Mutating an antibody Fv against a bacterial response regulatory domain

The target is a bacterial response regulatory domain-containing protein: MKSILIVEDDSFLSDMYQTKFLSAGYDVRVADDGEQCLQALKDGFRPDVMLLDVVMPRMDGIELLAAVKKDDNFKNIPVILLTNLGQESDIKRGMEMGAVDYLVKAHFTPSEVARKVEEIMKTRG

The starting Fv, numbered sequentially along each chain, is: VH: QVQLQQSGAELMNPGASVKISCKSTGYTSIFYKVEWVKQRPGHGLEWMGEILPYVELVNHNEKFKGKAIFTADASSNTAYMELSSLTSEDSAVYYCARNAKKRKEYKRYWGQGTLVTVSA VL: DVLMTQTPLSLPVSLGDQASISCRSSQTFLGYKAKIALEWYLQKPGQSPKLLIYKASNRVSGVPDRVSGSGSGTDFTLKISRVEAEDLGVYYCFQTLGSLRTFGGGTKLEIK

Modelled complex:
Amino acid sequence: MKSILIVEDDSFLSDMYQTKFLSAGYDVRVADDGEQCLQALKDGFRPDVMLLDVVMPRMDGIELLAAVKKDDNFKNIPVILLTNLGQESDIKRGMEMGAVDYLVKAHFTPSEVARKVEEIMKTRG
Amino acid sequence: QVQLQQSGAELMNPGASVKISCKSTGYTSIFYKVEWVKQRPGHGLEWMGEILPYVELVNHNEKFKGKAIFTADASSNTAYMELSSLTSEDSAVYYCARNAKKRKEYKRYWGQGTLVTVSA
Amino acid sequence: DVLMTQTPLSLPVSLGDQASISCRSSQTFLGYKAKIALEWYLQKPGQSPKLLIYKASNRVSGVPDRVSGSGSGTDFTLKISRVEAEDLGVYYCFQTLGSLRTFGGGTKLEIK
């Protein structure tokens, strides 16, 4: 069973992603902010992939990515960014910081996001 | 219960530097940001910047870049702000703030404020 | 770099009046996230600010029902349906989305 940590502060959107990934057979953990995310990792949850929403209040997905990649215990966790249209500079910076891919939310339904995550994880092995 | 205790009031000469502390107690997470806010007498609130102590990740309001330096000591749960090259424009109350989210609700904690007075 | 413009700067009222404070951002955030960045604070003389509203419309525990927030996109409003003495002070909107955080200029709610 693969595991995913979804970081999304909008409960409506996070509920939709959770439903789709549970249906796809994942062990799913949701964090609704960066602090919750870091605490879950520190408490021993080791996801096979993280799905990080870029646009969040107080600690955005790029800042969270930087924190994860700076910690030797977490830096190898694959991170996929969820972005909005018009976020090209954030995408570039996130990819340079070690995100493995990104998905523009306007282009995909939650079901399509789950499928794209599966595709990305297959190419990594 | 979470409390933020700031260092005491400072009376400073122009051109000097001052370092203000903000100690957090009653909260066990090390993954919180500490934000700094300036308020001159009779004026509104200005966000100065923030630090995530866990990895010392800093964001500045451009206005305060070069004026304020944010640091932290995670082992003591204390964040610091150093103001340099003080002028009368730096005379203000300085607050630290942080958020905490418990299962039931979103909370925001503020220090009591540190008055910095820069004399002529 | 998001600018937050509050109006009015001063709002004199009688107790029992309805009060309405406006906050406009210089940027629009699209999609479900339009509301998530906006907070409202009340500061009383000699005190630290207190958070009243987060995510544009969610009241913090202990904030009375007469205080409500609304809005999306660029335009946000705080309303007090029946002003009481404890509501007096300076109100600030605050934007937390993106890399910068920005306070509005403040609105002083005071007795006529």
């Amino acid at each position: 069973m693969k595991s995913i940590l979804i970081v999304e502060d909008d409960s409506f959107l996070s509920d939709m992603y959770q439903t789709k990934f549970l249906s796809a057979g994942y062990d799913v953990r949701v964090a609704d902010d960066g602090e919750q995310c870091l605490q879950a990792l520190k408490d021993g949850f080791r996801p096979d992939v993280m799905l990080l929403d870029v646009v969040m209040p107080r600690m955005d997905g790029i800042e969270l990515l930087a924190a994860v990649k700076k910690d030797d215990n977490f830096k190898n966790i694959p991170v996929i960014l969820l972005t909005n249209l018009g976020q090209e500079s954030d995408i570039k910076r996130g990819m340079e910081m070690g995100a493995v891919d990104y998905l523009v939310k306007a282009h995909f339904t939650p079901s399509e996001v789950a499928r794209k995550v599966e595709e990305i994880m297959k190419t990594r092995g | 219960q979470v409390q933020l205790q700031q260092s005491g009031a400072e009376l400073m000469n122009p051109g000097a530097s001052v370092k203000i502390s903000c100690k957090s107690t009653g909260y066990t997470s090390i993954f919180y940001k500490v934000e700094w806010v300036k308020q001159r007498p009779g004026h509104g609130l200005e966000w100065m910047g923030e630090i995530l102590p866990y990895v010392e990740l800093v964001n500045h309001n451009e206005k305060f870049k070069g004026k304020a330096i944010f640091t932290a000591d995670a082992s003591s749960n204390t964040a610091y702000m150093e103001l340099s090259s003080l002028t009368s424009e730096d005379s203000a109350v300085y607050y630290c703030a942080r958020n905490a989210k418990k299962r039931k609700e979103y909370k925001r904690y503020w220090g009591q404020g540190t008055l910095v007075t820069v004399s002529a | 770099d998001v600018l937050m413009t509050q109006t009015p700067l001063s709002l004199p009222v009688s107790l029992g009046d309805q009060a309405s404070i406006s906050c406009r951002s210089s940027q629009t955030f699209l999609g479900y996230k339009a509301k998530i960045a906006l907070e409202w604070y009340l500061q009383k003389p000699g005190q630290s600010p207190k958070l009243l509203i987060y995510k544009a419309s969610n009241r913090v525990s202990g904030v009375p029902d007469r205080v409500s927030g609304s809005g999306s996109g660029t335009d946000f409003t705080l309303k007090i349906s029946r002003v009481e003495a404890e509501d007096l002070g300076v109100y600030y909107c605050f934007q937390t989305l993106g890399s910068l955080r920005t306070f509005g200029g403040g609105t002083k709610l005071e007795i006529k």

Every structure and effect on binding here comes from computation rather than experiment.

1. The first trial makes L:L97→R and L:L100→S (L: and H: mark the light and heavy chains, and target residues have no prefix). L:L97 rests on V55 and M56, while L:L100 has no stable contact. For predicted binding, the pair improves on the starting design and is kept. L:R97 retains only V55, L:S100 stays free, L:Y32 reaches K105, and L:T96 loses a backbone hydrogen bond to R58. These contacts don't readily explain the gain.

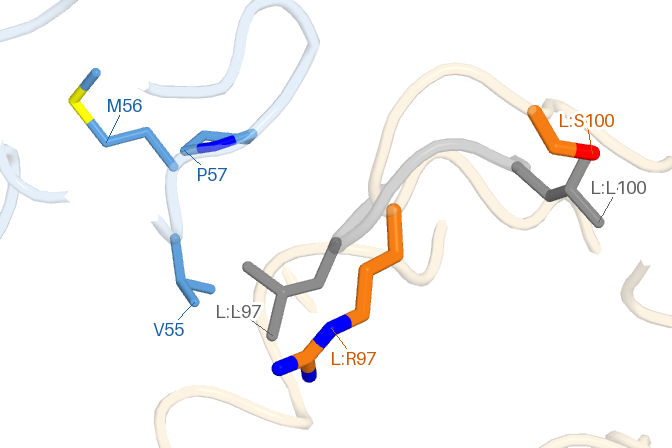
L:L97→R and L:L100→S near V55, M56 and P57, with old side chains gray, new ones orange and target residues blue. In every panel, a dashed line is a polar contact in that particular model; only those that persist from model to model count as bonds in the text.

2. H:V55→E and L:I36→Y replace side chains lying against A67 and K70, and against V55, M56 and P57, respectively. The calculation suggests far poorer binding, so both are dropped. No reliable pose emerges. Burying a carboxylate or crowding in a ring could be responsible.

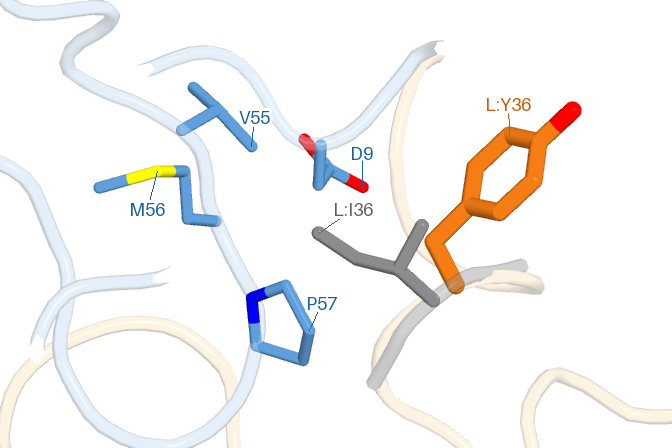
L:I36→Y, overlaid on the earlier pose, beside D9, V55, M56 and P57.

3. Next come H:Y32→V, L:A37→V and L:S99→G. The tyrosine leans on E35, the alanine has no regular partner, and the serine grazes D60 and E63. The trio is predicted to strengthen binding and carries forward. H:V32 still meets E35, L:V37 brushes M56, and the L:G99 backbone hydrogen-bonds to E63. H:Y27 and H:S29 gain bonds to E35, as does the H:V55 backbone to K70, while L:Y32 leaves K105. The two smaller residues may let the loops settle closer.

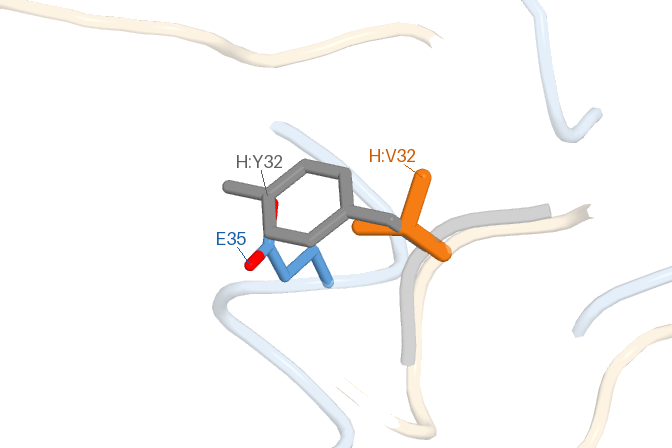
H:Y32→V next to E35.

4. H:K33→N comes with L:G99→R. The lysine bonds to the R58 backbone, lies against M59 and forms a salt bridge with E63, the glycine's partner too. The best design so far remains the better predicted binder by a wide margin. H:N33 only skims R58 and M59, L:R99 meets R93 instead of E63, and L:R97 loses a salt bridge it had formed with D90. Asparagine probably lacks the reach and charge needed here, though losing glycine's flexibility may also matter.

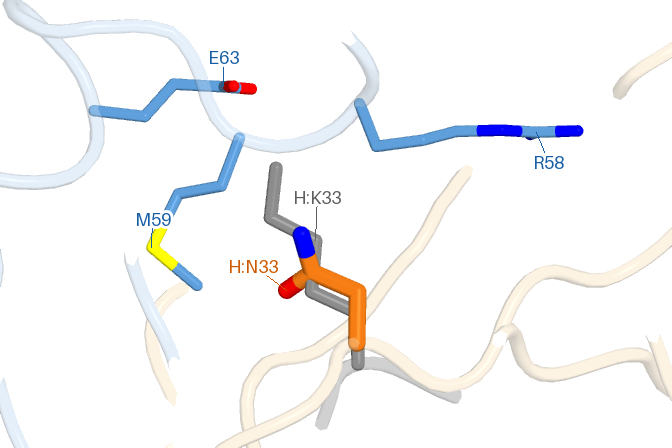
H:K33→N with R58, M59 and E63.

5. H:Y106→V and L:Y32→G remove two rings, the first resting on P57 and the second touching and hydrogen-bonding to N84. With both in place, predicted binding falls, and neither is kept. H:V106 loses steady contact, L:G32 just grazes L85, and neighboring L:K33 lets go of D53 and V55. The smaller residues likely cover less surface and may loosen the loops.

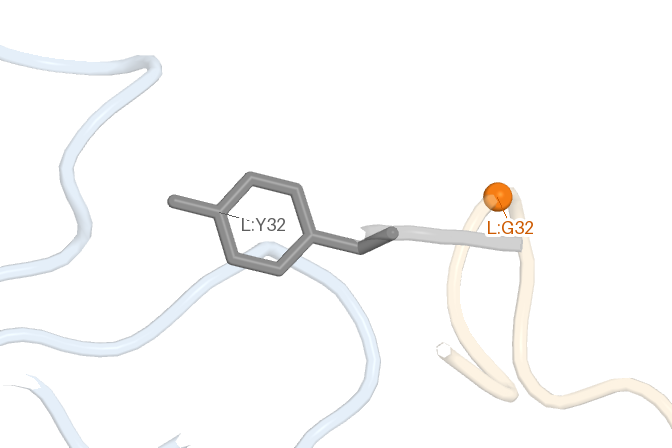
L:Y32→G, with the old binder overlaid on the new pose and no target residue close enough to draw.

6. This trial combines H:F31→I, H:K33→I and H:E56→D. H:F31 sits against E35, L38, Q39 and K42, H:K33 holds R58, M59 and E63, and the H:E56 backbone bonds to K70. Bearing these mutations, the Fv is expected to bind far less strongly and is set aside. Its placement is too uncertain to read contacts from, but isoleucine cannot supply lysine's salt bridge, a plausible cost shared with trial 4.

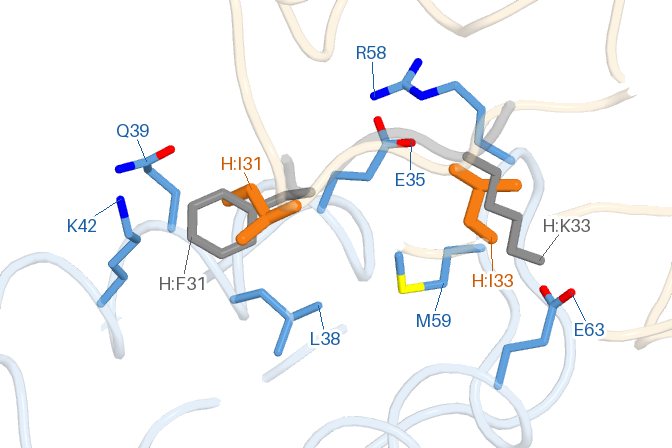
H:F31→I and H:K33→I among E35, L38, Q39, K42, R58, M59 and E63.

7. H:F31→W enlarges the ring on the E35 to K42 helical patch, and L:Y32→I replaces the tyrosine on N84. In terms of modelled binding, this is a large step backward, and the pair is discarded. The model finds no dependable pose. Tryptophan may be too bulky for the patch, but its effect isn't isolated.

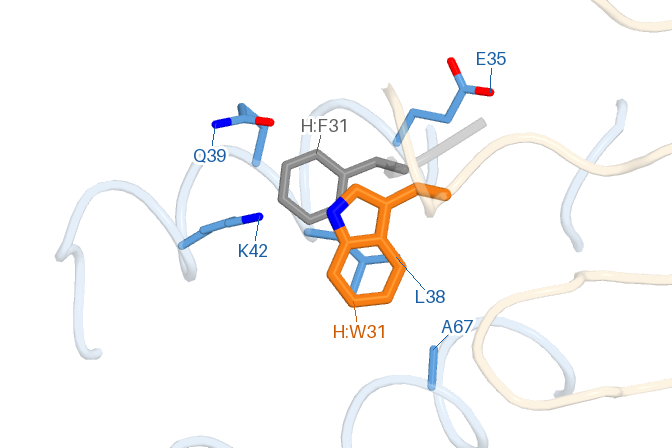
H:F31→W beside E35, L38, Q39, K42 and A67.

8. H:S29→F and H:N59→H change residues that hydrogen-bond to E35 and E63, respectively. Computation points to much poorer binding, so neither stays. H:F29 finds no lasting partner, and H:H59 touches E63 without bonding. L:G99 also loses its E63 bond, while L:Y32 picks up L13. These carboxylates seem better served by well-placed hydrogen-bond donors than by added bulk.

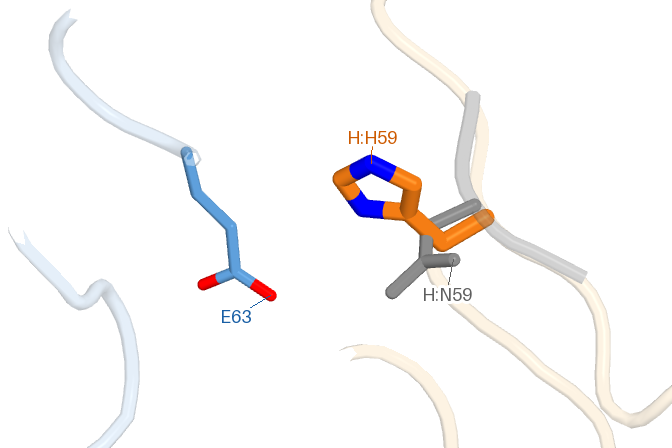
H:N59→H next to E63.

9. H:R108→L, L:Y32→W and L:T96→Y go in together. H:R108 and L:T96 both touch R58, the former bringing like charges close, and L:Y32 bonds to N84. Binding is predicted to be about unchanged, and the set is not adopted. H:L108 hardly reaches R58, L:W32 touches N84 without the bond, and L:Y96 covers P57 and R58 and bonds to the R58 backbone. Reduced repulsion and new contacts may offset what is lost.

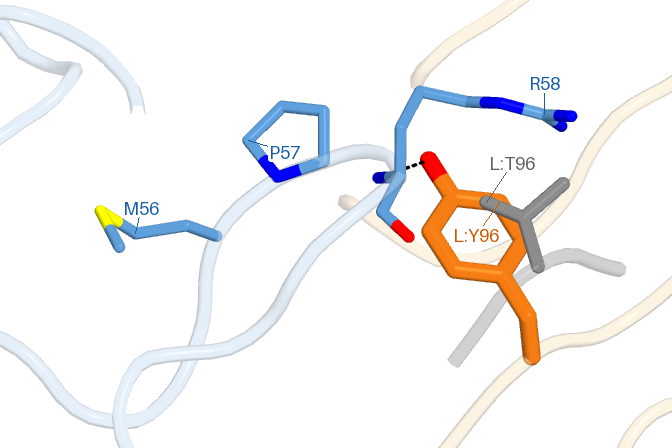
L:T96→Y with M56, P57 and R58.

10. H:F31→Y adds a hydroxyl to the ring on the helical patch, while L:R97→I replaces the arginine paired with D90. The best design so far stays ahead in predicted binding. H:Y31 keeps the same neighbors, but L:I97 has no stable contact and L:Y32 no longer lies against N84. The missing salt bridge is the simplest explanation, although the hydroxyl could contribute.

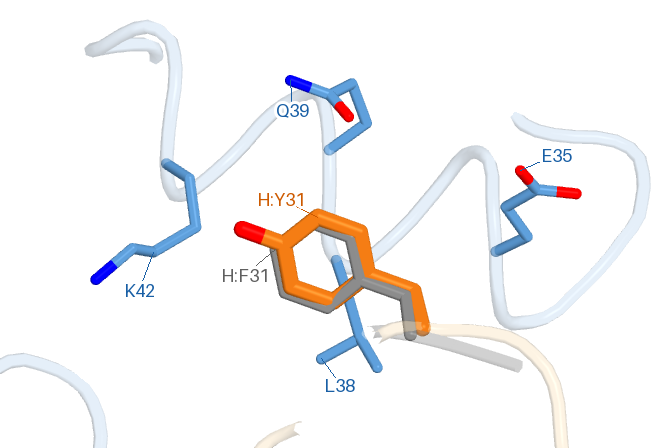
H:F31→Y against E35, L38, Q39 and K42.

11. H:E50→D shortens an acid close to the like-charged E63, and H:L57→I reshapes a side chain on A66 and A67. With these in place, computed binding stays about level, so the design is left as it is. H:D50 withdraws from the target and H:I57 adds K70, but L:G99 loses its bond to E63. Small gains and losses probably cancel.

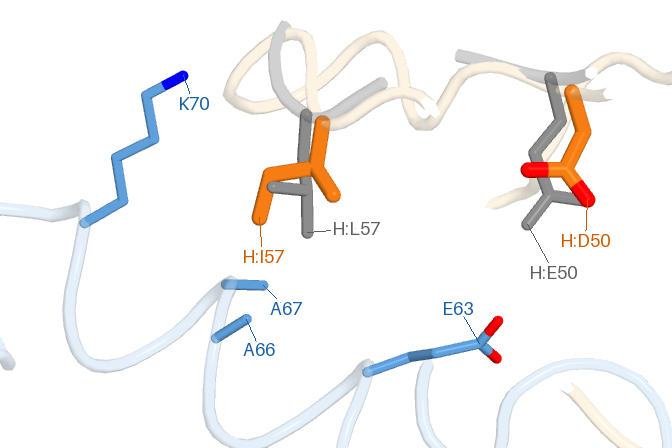
H:L57→I and H:E50→D near E63, A66, A67 and K70.

12. L:K33→Y and L:I36→K alter the same loop. L:K33 forms salt bridges with D9 and D53, touches V55 and bonds to its backbone, and sits near the like-charged K105. L:I36 covers V55, M56 and P57. Carrying both mutations, the Fv is predicted to bind more strongly and becomes the best design so far. L:K36 takes over the salt bridges and backbone bond, still near K105, while L:Y33 rests on N84 and bonds to it in place of L:Y32. H:L57 also reaches K70, and L:T96 bonds to the R58 backbone. Moving the lysine apparently keeps the acidic site satisfied while freeing its old position for another contact.

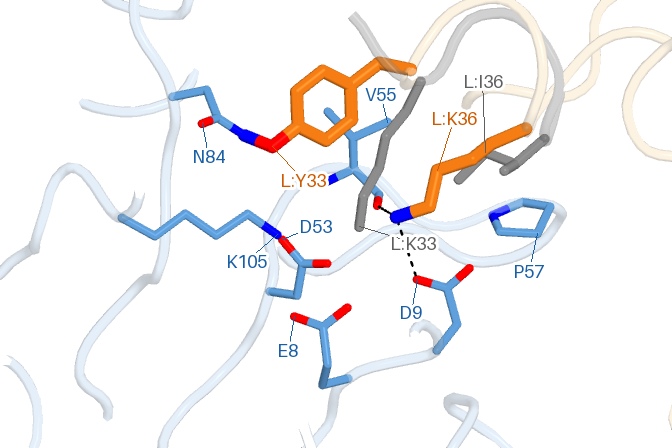
L:K33→Y and L:I36→K among E8, D9, D53, V55, P57, N84 and K105.

13. H:L57→K replaces the leucine on A66, A67 and K70, and L:Y32→H changes a residue now without a steady partner. For predicted binding this is a step backward, and both are dropped. H:K57 keeps only A66 and L:H32 stays free, while H:Y54 loses K42 and L:K36 gains packing against V55. A positive charge probably suits two alanines beside a lysine less well than leucine or isoleucine does.

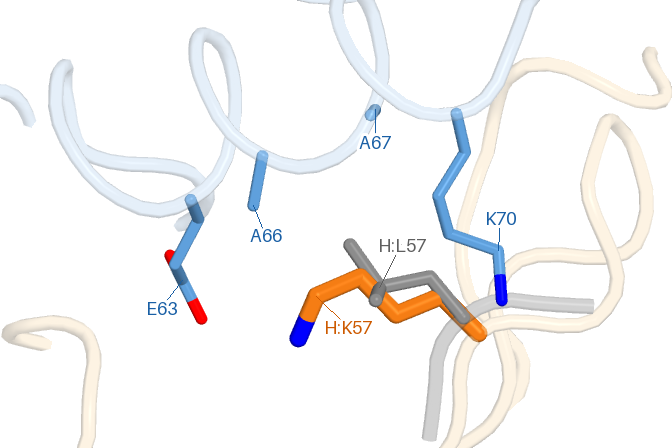
H:L57→K beside E63, A66, A67 and K70.

14. H:K107→G is paired with L:Y32→L. The lysine bonds to R58 through its backbone, and the tyrosine remains unengaged. Modelling suggests essentially unchanged binding, so neither is taken up. H:G107 preserves the bond and L:L32 stays free. Elsewhere, L:K36 presses against D9, H:L57 leaves K70 and L:Y33 loses its N84 bond. The tolerance makes sense if neither replaced side chain contributes much.

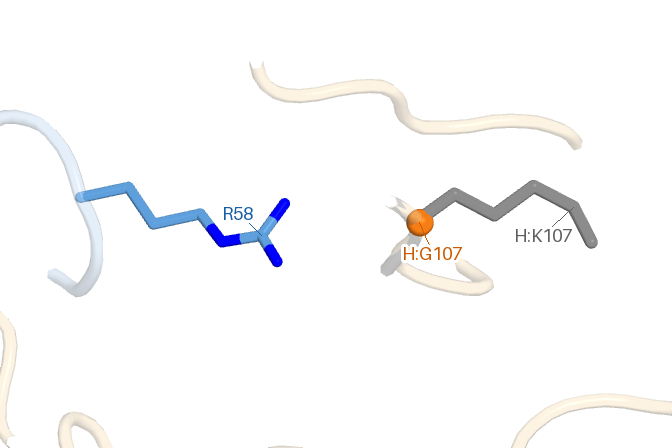
H:K107→G next to R58.

15. L:Y33→T shrinks the residue on N84, and L:V37→F enlarges one now touching P57. The pair is predicted to weaken binding and is rejected. L:T33 loses N84, while L:F37 spreads over V55, M56 and P57. H:Y106 and L:R101 gain contacts with R58, but H:Y54 trades K42 for A67, and H:L57 leaves A67 and K70. The extra packing seemingly cannot repay the losses at N84 and on the helices.

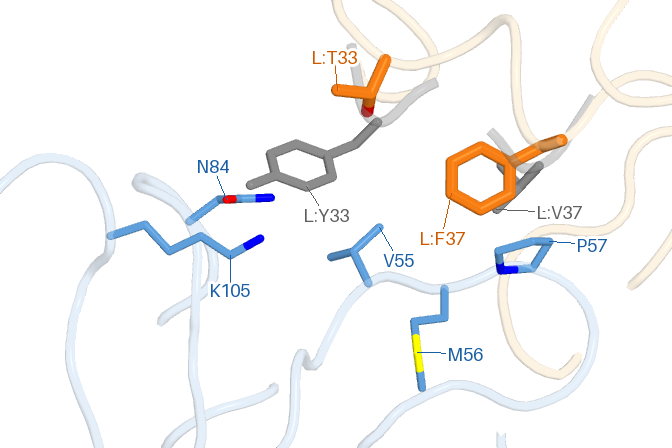
L:V37→F and L:Y33→T with V55, M56, P57, N84 and K105.

16. H:N99→Q lengthens a side chain lying against R58, and L:E39→Q neutralizes that arginine's salt-bridge partner. The best design so far remains much the stronger predicted binder. H:Q99 still touches R58 and adds a backbone bond, but L:Q39 disengages. Also lost are the H:K107 bond to R58, the H:K101 bridge to D33 and the H:L57 contact with K70. An enclosed arginine likely needs its countercharge, though neither mutation is tested alone.

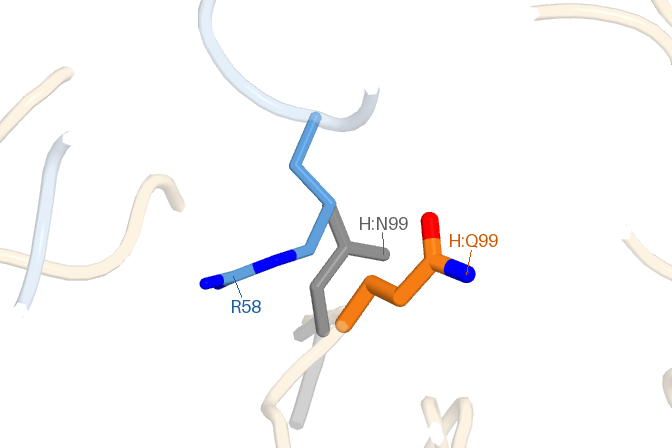
H:N99→Q next to R58.

The best design overall comes from trial 12 and carries H:Y32→V, L:K33→Y, L:I36→K, L:A37→V, L:L97→R, L:S99→G and L:L100→S. Its interface is modelled with confidence, and its predicted binding is far better than that of the starting Fv.

Its sequence is: VH: QVQLQQSGAELMNPGASVKISCKSTGYTSIFVKVEWVKQRPGHGLEWMGEILPYVELVNHNEKFKGKAIFTADASSNTAYMELSSLTSEDSAVYYCARNAKKRKEYKRYWGQGTLVTVSA VL: DVLMTQTPLSLPVSLGDQASISCRSSQTFLGYYAKKVLEWYLQKPGQSPKLLIYKASNRVSGVPDRVSGSGSGTDFTLKISRVEAEDLGVYYCFQTRGGSRTFGGGTKLEIK

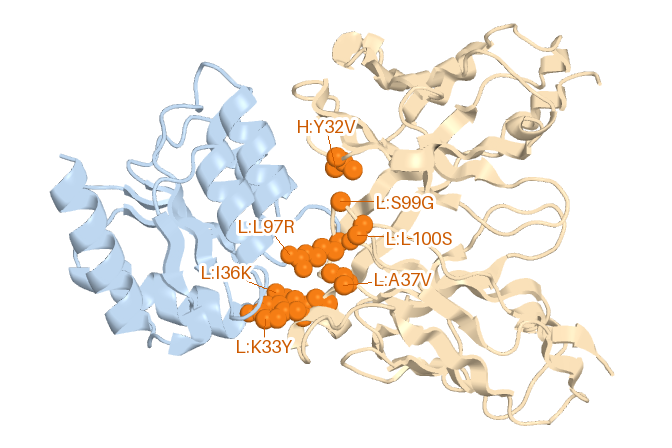
The whole final complex, with the target pale blue, the binder pale orange and side chains that differ from the start as orange spheres.

The predictions favor a binder that surrounds R58 and matches the nearby acids, although every trial combines mutations, so individual roles are inferred. R58 takes an acid at L:E39, packing from H:N99, H:Y106 and L:T96, and backbone bonds from H:A100 and H:K107. Long, positive side chains suit the acids: H:K33 and L:R101 for E63, H:K101 for D32 and D33, L:K36 for D9 and D53, and L:R97 for D90.

Around that center, the models favor phenylalanine at H:F31, hydrogen-bond donors at H:Y27 and H:S29 for E35, aliphatic residues at H:V55 and H:L57 for the A66 to K70 patch, and tyrosines at H:Y54 and L:Y33 for D71 and N84. They disfavor combinations that remove a salt bridge without replacing it, put charge on the aliphatic patch, or swap small hydrogen-bonding residues for rings. Variants that relieve the like-charge pairings at H:E50 or H:R108 show no net predicted gain.